The target is a DUF559 domain-containing protein from Pseudomonadota.

Target sequence, possibly one domain of the protein: MPKPAFARLLRAHQTNAEQRLWYQLRDRRFMGLKFKRQHQIGPFIVDFVCIDAKLVIEADGGQHGDARDAARDAWFRQQGFHVLRFWNSEVLAQTEAVLETIRQFVLERAFPRGEP

Starting nanobody, numbered sequentially along the chain: QVQLQESGGGLVQAGGSLRLSCAASGHTSSIKAMGWFRQAPGKEREFVGAISLSSGSTSYADSVKDRFTISRDNAKNTVYLEMNNLKPEDTAVYYCAATRYLLFGGLYAEYYNYWGQGTQVTVSS

The predicted pose of the binder on its target:
């Protein structure tokens, strides 16, 4: 089991990363898209979702990536959603690069002809 | 415009160790993360782990966590997969992959832009 102090530090970084992303995504601040936070889609709760773009965004401390994540993301893909997952460290240290990655993905995948 | 070449695969007994290497060449400044995937016969390709080339942050599938370690040598444009305590269920073709996106998550083979040819790992009981 992880030590209590270490576990608390990991949870704090997760919350900080989620708050950093939410500040950038809220109120249609990002490409005019409407994101919802901590939203339920089917049996899952996601960090952020834009229904119109069929896009889920998650900040993750690196403890994920297991088979349940694979099944969950396959389920989302079957529903037409794309799930972008970022390391918390990258969200906190390279916020603009994370946003640029999301932008490139939206332009390439959800709007294949490059229309926002 | 990025080429990936895996090496280090082979036959190993259960409980043993093996290290895979993946050397990237070409326009390597464009890639942001590298990862390892594997595919066993009759199964779909599955995520093994990934590493950010900028921060060194890693993520692993639960099935290999605590047994596999991904590391990088940016000077050599090379990523390694150190596999310890190997089990017969680890038998698969292992693929190195690279992406221009600052992403991780094993689900997203489609988000990886460049792929190696794969290297066979066989774990005998």
């Amino acid at each position: 089991m992880p030590k209590p102090a270490f576990a608390r530090l990991l949870r704090a970084h997760q919350t900080n990363a989620e708050q950093r992303l939410w500040y950038q995504l809220r109120d249609r601040r990002f490409m005019g898209l409407k994101f919802k936070r901590q939203h339920q889609i089917g049996p899952f709760i996601v960090d952020f979702v834009c229904i119109d773009a069929k896009l889920v965004i998650e900040a993750d401390g690196g403890q994920h990536g297991d088979a349940r994540d694979a099944a969950r993301d396959a389920w989302f893909r079957q529903q037409g959603f794309h799930v972008l997952r970022f390391w918390n460290s990258e969200v906190l240290a390279q916020t603009e690069a994370v946003l640029e990655t999301i932008r490139q993905f939206v332009l390439e995948r959800a709007f294949p002809r490059g229309e926002p | 415009q990025v080429q990936l070449q895996e090496s280090g695969g082979g036959l190993v007994q259960a409980g043993g160790s093996l290290r895979l290497s993946c050397a990237a060449s070409g326009h390597t400044s464009s890639i942001k993360a590298m990862g390892w995937f594997r595919q066993a016969p009759g199964k779909e390709r599955e995520f093994v782990g990934a590493i950010s080339l900028s921060s060194g942050s890693t993520s692993y599938a639960d099935s290999v966590k605590d047994r596999f370690t991904i590391s990088r040598d940016n000077a050599k444009n090379t990523v390694y997969l150190e596999m310890n305590n190997l089990k017969p269920e680890d038998t698969a073709v292992y693929y190195c992959a690279a992406t221009r996106y600052l992403l991780f998550g094993g689900l997203y083979a489609e988000y990886y832009n460049y792929w190696g040819q794969g290297t066979q790992v066989t774990v005998s009981s």

All structures and binding effects described here are computed predictions, not experimental measurements.

## Trial 1: Ala50 and Leu102

The starting nanobody is the first template, the running best against which edits are judged. This trial changes Ala50 to Leu in CDR2 and Leu102 to Gly in CDR3. Ala50 rests against target Trp87, while Leu102 meets target Glu90 and Ala97 and hydrogen-bonds through its backbone to target Thr101.

The result is a large predicted loss, with no reliable binding geometry. Leucine may crowd the tryptophan, and glycine may leave a gap and loosen the loop, but the effects cannot be separated.

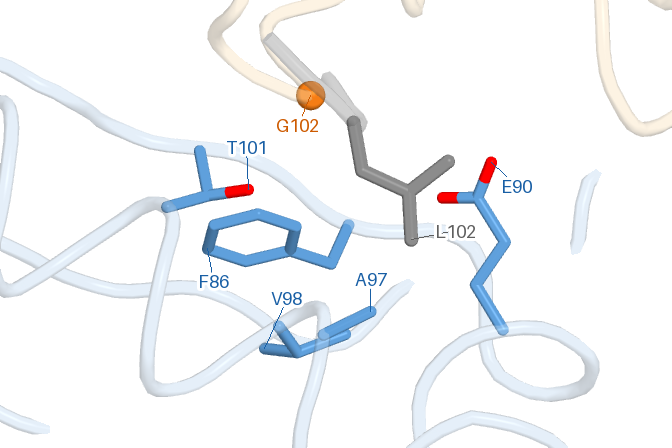
Leu102 to Gly near target Glu90, Ala97 and Thr101, with the old side chain gray, the new one orange and target residues blue. In every panel, a dashed line is a polar contact in that particular model; the discussion ignores those that don't recur across predictions.

## Trial 2: Ser52

The only edit is Ser52 to Thr in CDR2. The serine lies against target Trp87 and hydrogen-bonds to target Glu90.

Predicted affinity falls sharply, and the nanobody can no longer be placed with confidence. Threonine keeps the hydroxyl, so its extra methyl group may crowd the site or turn the hydroxyl away from the glutamate.

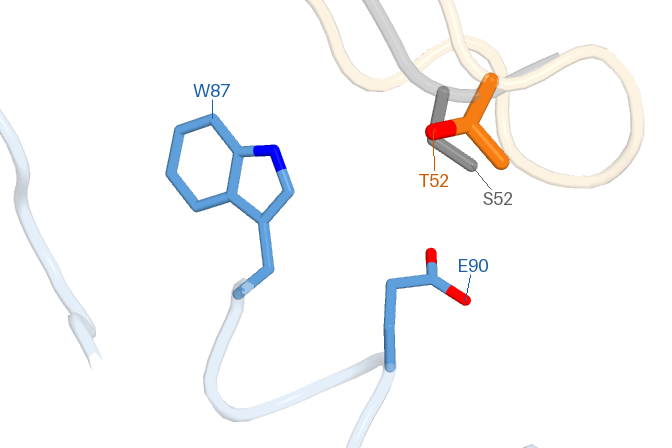
Ser52 to Thr beside target Trp87 and Glu90.

## Trial 3: Ser52 and Tyr111

Ser52 to Pro, at the same site, is paired with Tyr111 to Trp in CDR3. The tyrosine hydrogen-bonds to target His82 and leans on target Leu84 and Phe105.

This is a much poorer predicted binder, again of uncertain geometry. Both edits remove a hydrogen-bonding hydroxyl. Proline also constrains the backbone and tryptophan needs more room, so either could be responsible.

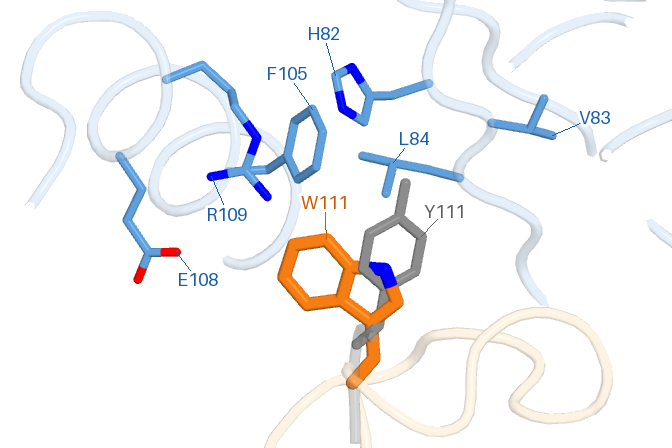
Tyr111 to Trp near target His82, Leu84 and Phe105.

## Trial 4: Ser54 and Ser57

In CDR2, the edits are Ser54 to Tyr and Ser57 to Phe. Ser54 hydrogen-bonds to target Gln94, while Ser57 touches target Trp87 and hydrogen-bonds to target Ser89.

The pair is predicted to impair binding and yields no dependable model of the complex. Rigid aromatic rings may fit poorly against this largely polar patch.

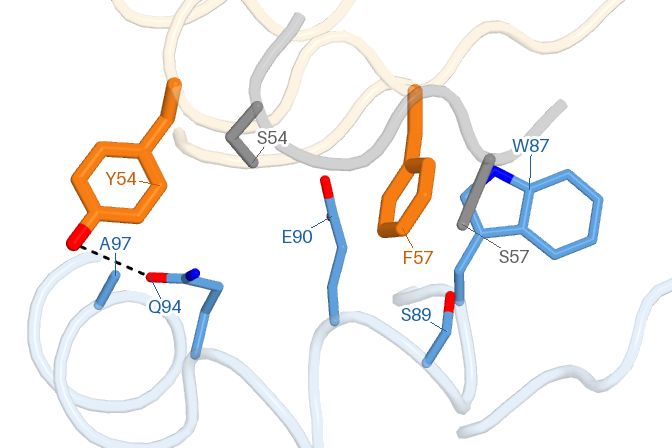
Ser54 to Tyr and Ser57 to Phe near target Trp87, Ser89 and Gln94.

## Trial 5: Phe104 and Gly106

This trial changes Phe104 to Lys and Gly106 to Thr in CDR3. Phe104 lies against target Asp60 and the strand residues Arg85, Phe86 and Trp87, pairing its backbone with that of Arg85. Gly106 has no lasting target contact.

Predicted affinity is essentially unchanged, and the template stays. Lysine keeps the ring's contacts and adds a salt bridge to target Asp60, while Thr106 remains unengaged. Binder Ser52 and Thr58 lose their contacts with target Trp87, which may offset the new bridge.

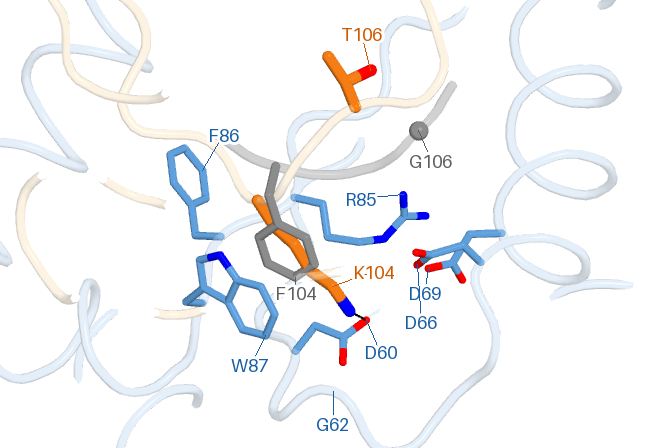
Phe104 to Lys and Gly106 to Thr near target Asp60, Arg85 and Trp87.

## Trial 6: Ser57 and Phe104

Phe104 to Lys now accompanies Ser57 to Lys. In the template, both old side chains touch target Trp87, and the serine also bonds to target Ser89.

The combination brings a predicted gain and becomes the template. Lys57 gives up the hydrogen bond but stays against the tryptophan. Lys104 retains the strand contacts and forms salt bridges with target Asp60 and Asp69. Lysine plausibly suits this site because its hydrocarbon stem covers the strand while its charged tip reaches the acids, although neither edit is tested alone.

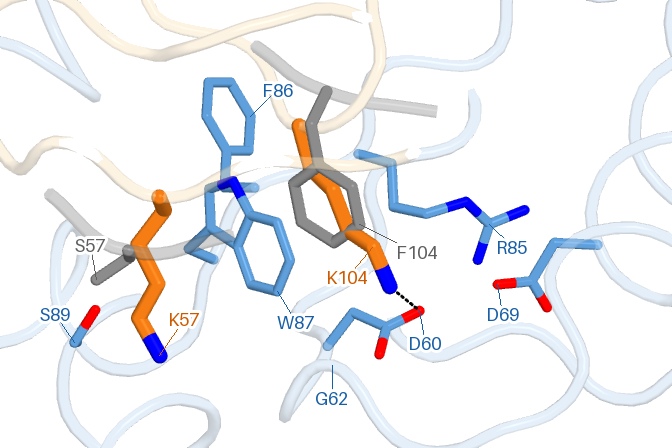
Ser57 to Lys and Phe104 to Lys near target Asp60, Asp69, Trp87 and Ser89.

## Trial 7: Lys104

Lys104 to Glu reverses the charge of the binder residue that bridges to target Asp60 and Asp69.

A large predicted loss follows. Glutamate preserves the strand contacts and backbone pairing, but loses the salt bridges and sits close to target Asp60 and Asp66. With the other contacts intact, repulsion in place of attraction is the likely cause.

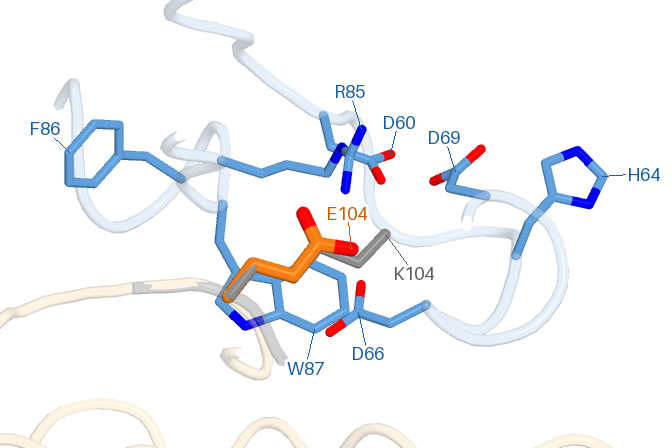
Lys104 to Glu among target Asp60, Asp66, Asp69 and Arg85.

## Trial 8: Ser55

The edit is Ser55 to Asp in CDR2, where the serine touches and hydrogen-bonds to target Glu90.

Predicted binding stays about level, and the edit is not kept. The aspartate brings like charge near Glu90, and the hydrogen bonds from binder positions 52, 54 and 55 disappear. Binder Glu110 gains one to target His82, but the contacts do not fully explain the tolerance.

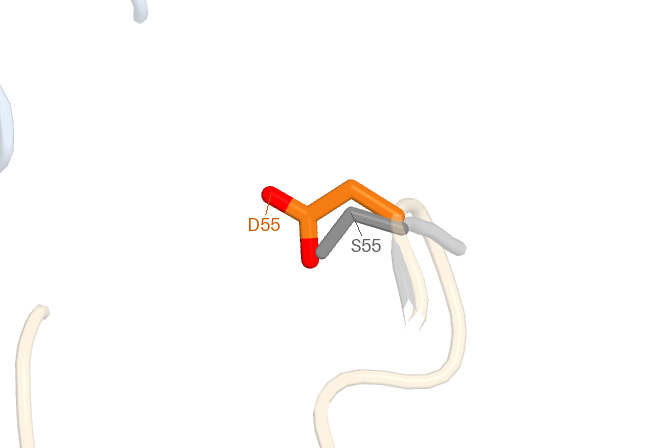
Ser55 to Asp, with the old binder laid onto the new pose and no target residue near enough to draw.

## Trial 9: Ser59 and Lys104

Ser59 to Tyr in CDR2 is combined with Lys104 to Ile. Ser59 only grazes target Asp66 and Trp87, whereas Lys104 links the target strand to Asp60 and Asp69.

Predicted affinity drops steeply. Tyr59 lies against and hydrogen-bonds to target Trp87, and Ile104 keeps the backbone pairing. However, the salt bridges vanish, as do the hydrogen bonds of binder Ser52, Ser54 and Ser55. These polar losses probably outweigh the added contact.

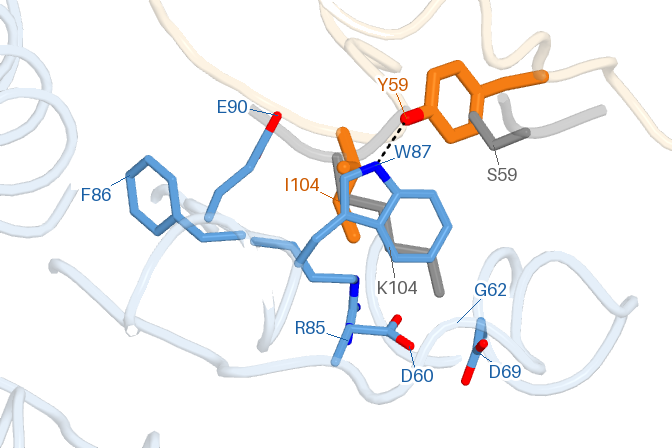
Ser59 to Tyr and Lys104 to Ile near target Asp60, Asp69 and Trp87.

## Trial 10: Glu110

In CDR3, the edit is Glu110 to Tyr. The glutamate forms a salt bridge with target Arg77, and its backbone hydrogen-bonds to target Arg109.

There is no clear predicted gain or loss, so the template stands. Tyrosine keeps the backbone bond, rests against target Arg77 and Phe105, and hydrogen-bonds to target His82. This seems to balance the lost bridge and the loss of binder Tyr111's contact with target Leu84.

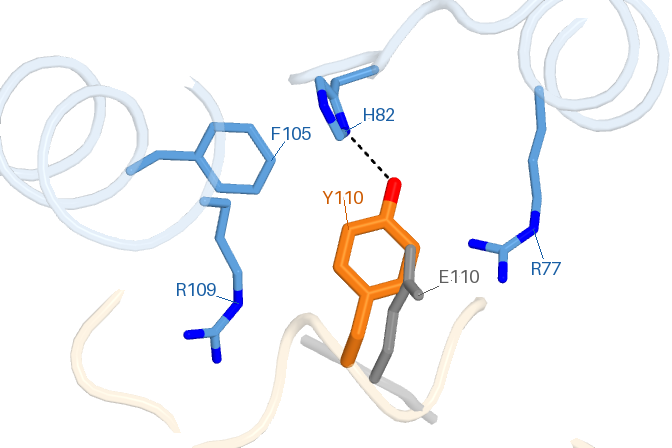
Glu110 to Tyr among target Arg77, His82, Phe105 and Arg109.

## Trial 11: Leu107 and Glu110

The CDR3 edits are Leu107 to Ile and Glu110 to Asp. Leu107 touches the helical target residue Ala70, and Glu110 pairs with target Arg77.

Together they are predicted to improve binding, and both enter the template. Each new residue keeps its predecessor's contacts, and binder Tyr111 gains a hydrogen bond to target Arg77. The shorter acid may hold the arginine in a better position, but isoleucine could equally contribute.

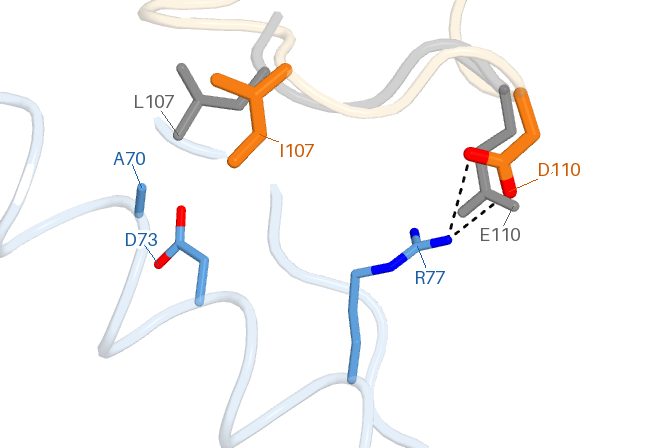
Leu107 to Ile and Glu110 to Asp near target Ala70, Asp73 and Arg77.

## Trial 12: Tyr101 and Leu103

This trial changes Tyr101 to Arg and Leu103 to Ile in CDR3. Tyr101 spreads along a target helix, touching Thr101, Gln104, Phe105 and Arg109 and hydrogen-bonding to Glu108 and Arg109. Leu103 nestles against target Leu84, Phe86 and Thr101.

The variant is a far poorer predicted binder. The new arginine bridges to target Glu108 but loses target Gln104 and Arg109, and binder Asp110 and Tyr111 each lose a hydrogen bond. Ile103 keeps the same partners. A salt bridge may be a poor substitute for the ring's broad coverage, though isoleucine's different shape could also matter.

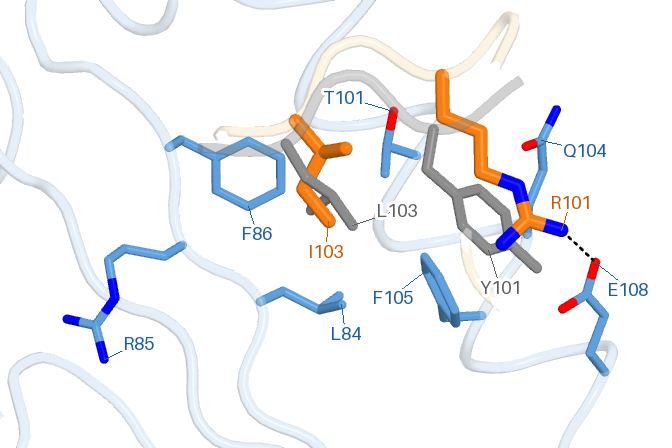
Tyr101 to Arg and Leu103 to Ile near target Leu84, Phe86, Phe105 and Glu108.

## Trial 13: Leu102 and Lys104

Leu102 to Lys comes with Lys104 to Arg. The leucine contacts target Glu90, Gln94 and Ala97, and Lys104 reaches target Asp60 and Asp69.

The edits are predicted to impair binding severely, leaving the complex poorly defined. Position 102 may not tolerate a partly buried charge, or arginine's broad head may not fit where lysine's tip does.

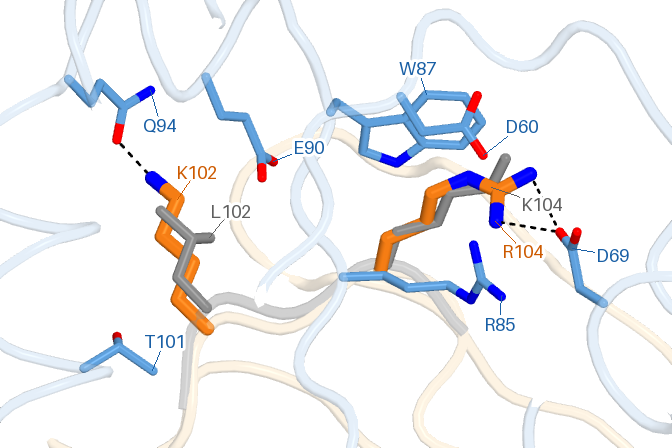
Leu102 to Lys and Lys104 to Arg near target Asp60, Asp69, Glu90 and Gln94.

## Trial 14: Arg100 and Leu103

The edits are Arg100 to Asn and Leu103 to Asn, both in CDR3. Arg100 only brushes target Thr101 and Gln104, while Leu103 covers target Leu84, Phe86 and Thr101.

The predicted loss is large. Asn100 stays marginal. Asn103 hydrogen-bonds to the backbone of target Arg85 and still touches Leu84, but leaves Phe86 and Thr101. A polar amide on this hydrophobic patch is the likelier cause, although removing the arginine's charge may contribute.

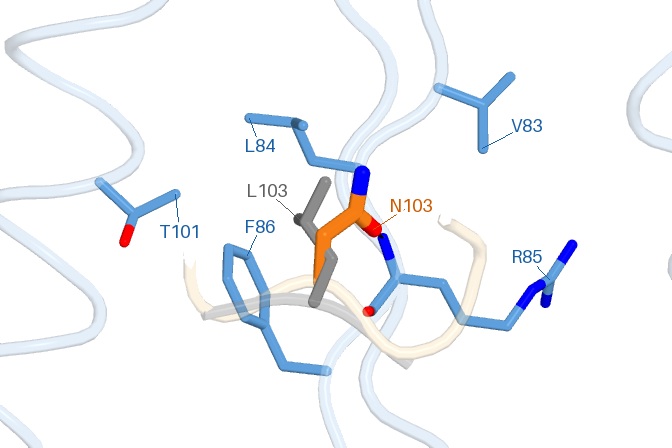
Leu103 to Asn beside target Leu84, Arg85, Phe86 and Thr101.

## Trial 15: Leu102 and Leu103

This trial makes Leu102 to Gln and Leu103 to Trp. Together, the leucines span the target surface from Leu84 and Phe86 to Glu90, Gln94, Ala97 and Thr101.

Predicted affinity falls a long way. Gln102 hydrogen-bonds to target Gln94 but leaves Glu90, and Trp103 extends its reach to target Phe105. The contacts offer little explanation, though burying an amide or accommodating the large ring may be costly.

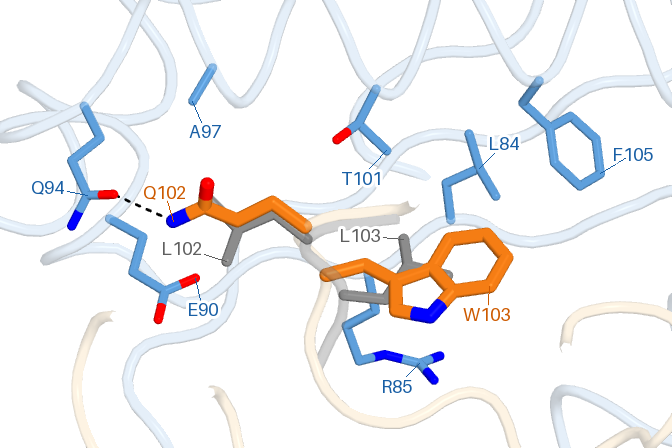
Leu102 to Gln and Leu103 to Trp near target Leu84, Gln94, Ala97 and Phe105.

## Trial 16: Asn113

The single edit is Asn113 to His, near the end of CDR3. The asparagine makes only glancing contact with target Arg109.

The result is a better predicted binder, which becomes the template. Histidine hydrogen-bonds to target Glu108, and binder Ser54 gains a bond to target Glu90. The imidazole probably reaches an acid that the shorter amide cannot.

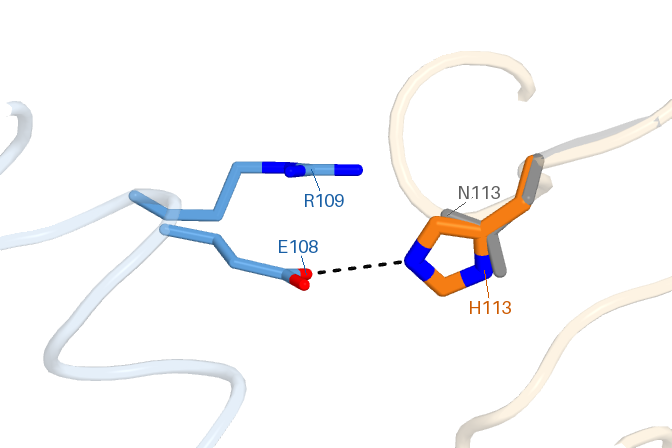
Asn113 to His beside target Glu108 and Arg109.

## Trial 17: Lys104 and His113

Lys104 to Ser is paired with His113 to Asn. The lysine bridges to target Asp60 and Asp69, and the histidine bonds to target Glu108.

Predicted affinity falls markedly. Ser104 still hydrogen-bonds to the target strand but cannot reach the aspartates, and Asn113 returns to skimming target Arg109. Undoing the previous gain explains part of the loss, and the missing salt bridges probably add to it.

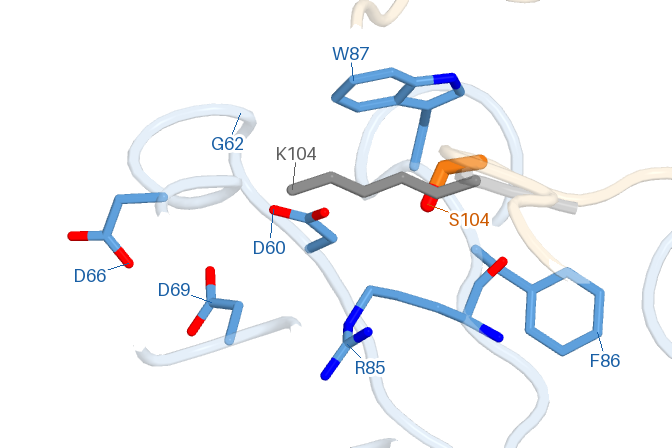
Lys104 to Ser near target Asp60, Asp69, Arg85 and Trp87.

## What the target wants

The best design is the template from trial 16, carrying Ser57 to Lys, Phe104 to Lys, Leu107 to Ile, Glu110 to Asp and Asn113 to His. It shows a large predicted gain over the start, with a confidently modelled interface.

Final sequence: QVQLQESGGGLVQAGGSLRLSCAASGHTSSIKAMGWFRQAPGKEREFVGAISLSSGKTSYADSVKDRFTISRDNAKNTVYLEMNNLKPEDTAVYYCAATRYLLKGGIYADYYHYWGQGTQVTVSS

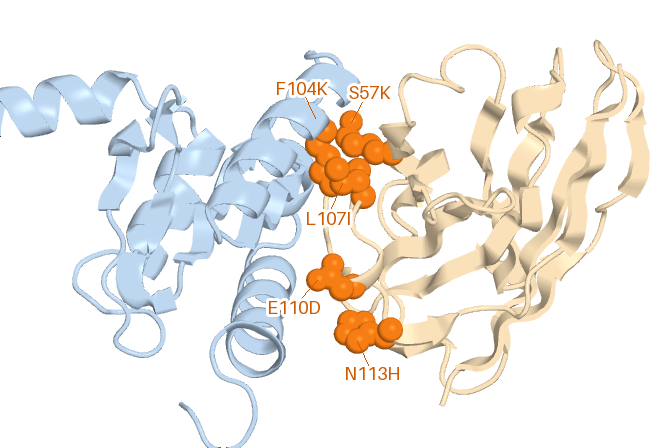
The final complex, with the target pale blue, the binder pale orange and the side chains that differ from the start as orange spheres.

The predictions favor an interface carried by binder positions 101 to 104. Tyr101 lays a hydrogen-bonding ring along the target helix, and leucines at 102 and 103 cover the nonpolar surface around target Leu84, Phe86 and Ala97. Position 104 pairs its backbone with target Arg85 and favors lysine, whose tip reaches target Asp60 and Asp69.

Around this core, the favored binder has Ile107 against target Ala70, a short acid at 110 facing target Arg77, Tyr111 over target Leu84 and Phe105, and His113 bonded to target Glu108. In CDR2, serines at 52, 54 and 55 hydrogen-bond to target Glu90, while Lys57 lies against target Trp87.

The predictions argue most directly against an acid at binder position 104 and even a little extra bulk at 52. Paired edits also caution against replacing Tyr101, either central leucine or Lys104, and against aromatic rings at both 54 and 57. New contacts alone do not ensure a predicted gain, particularly when they cost existing ones.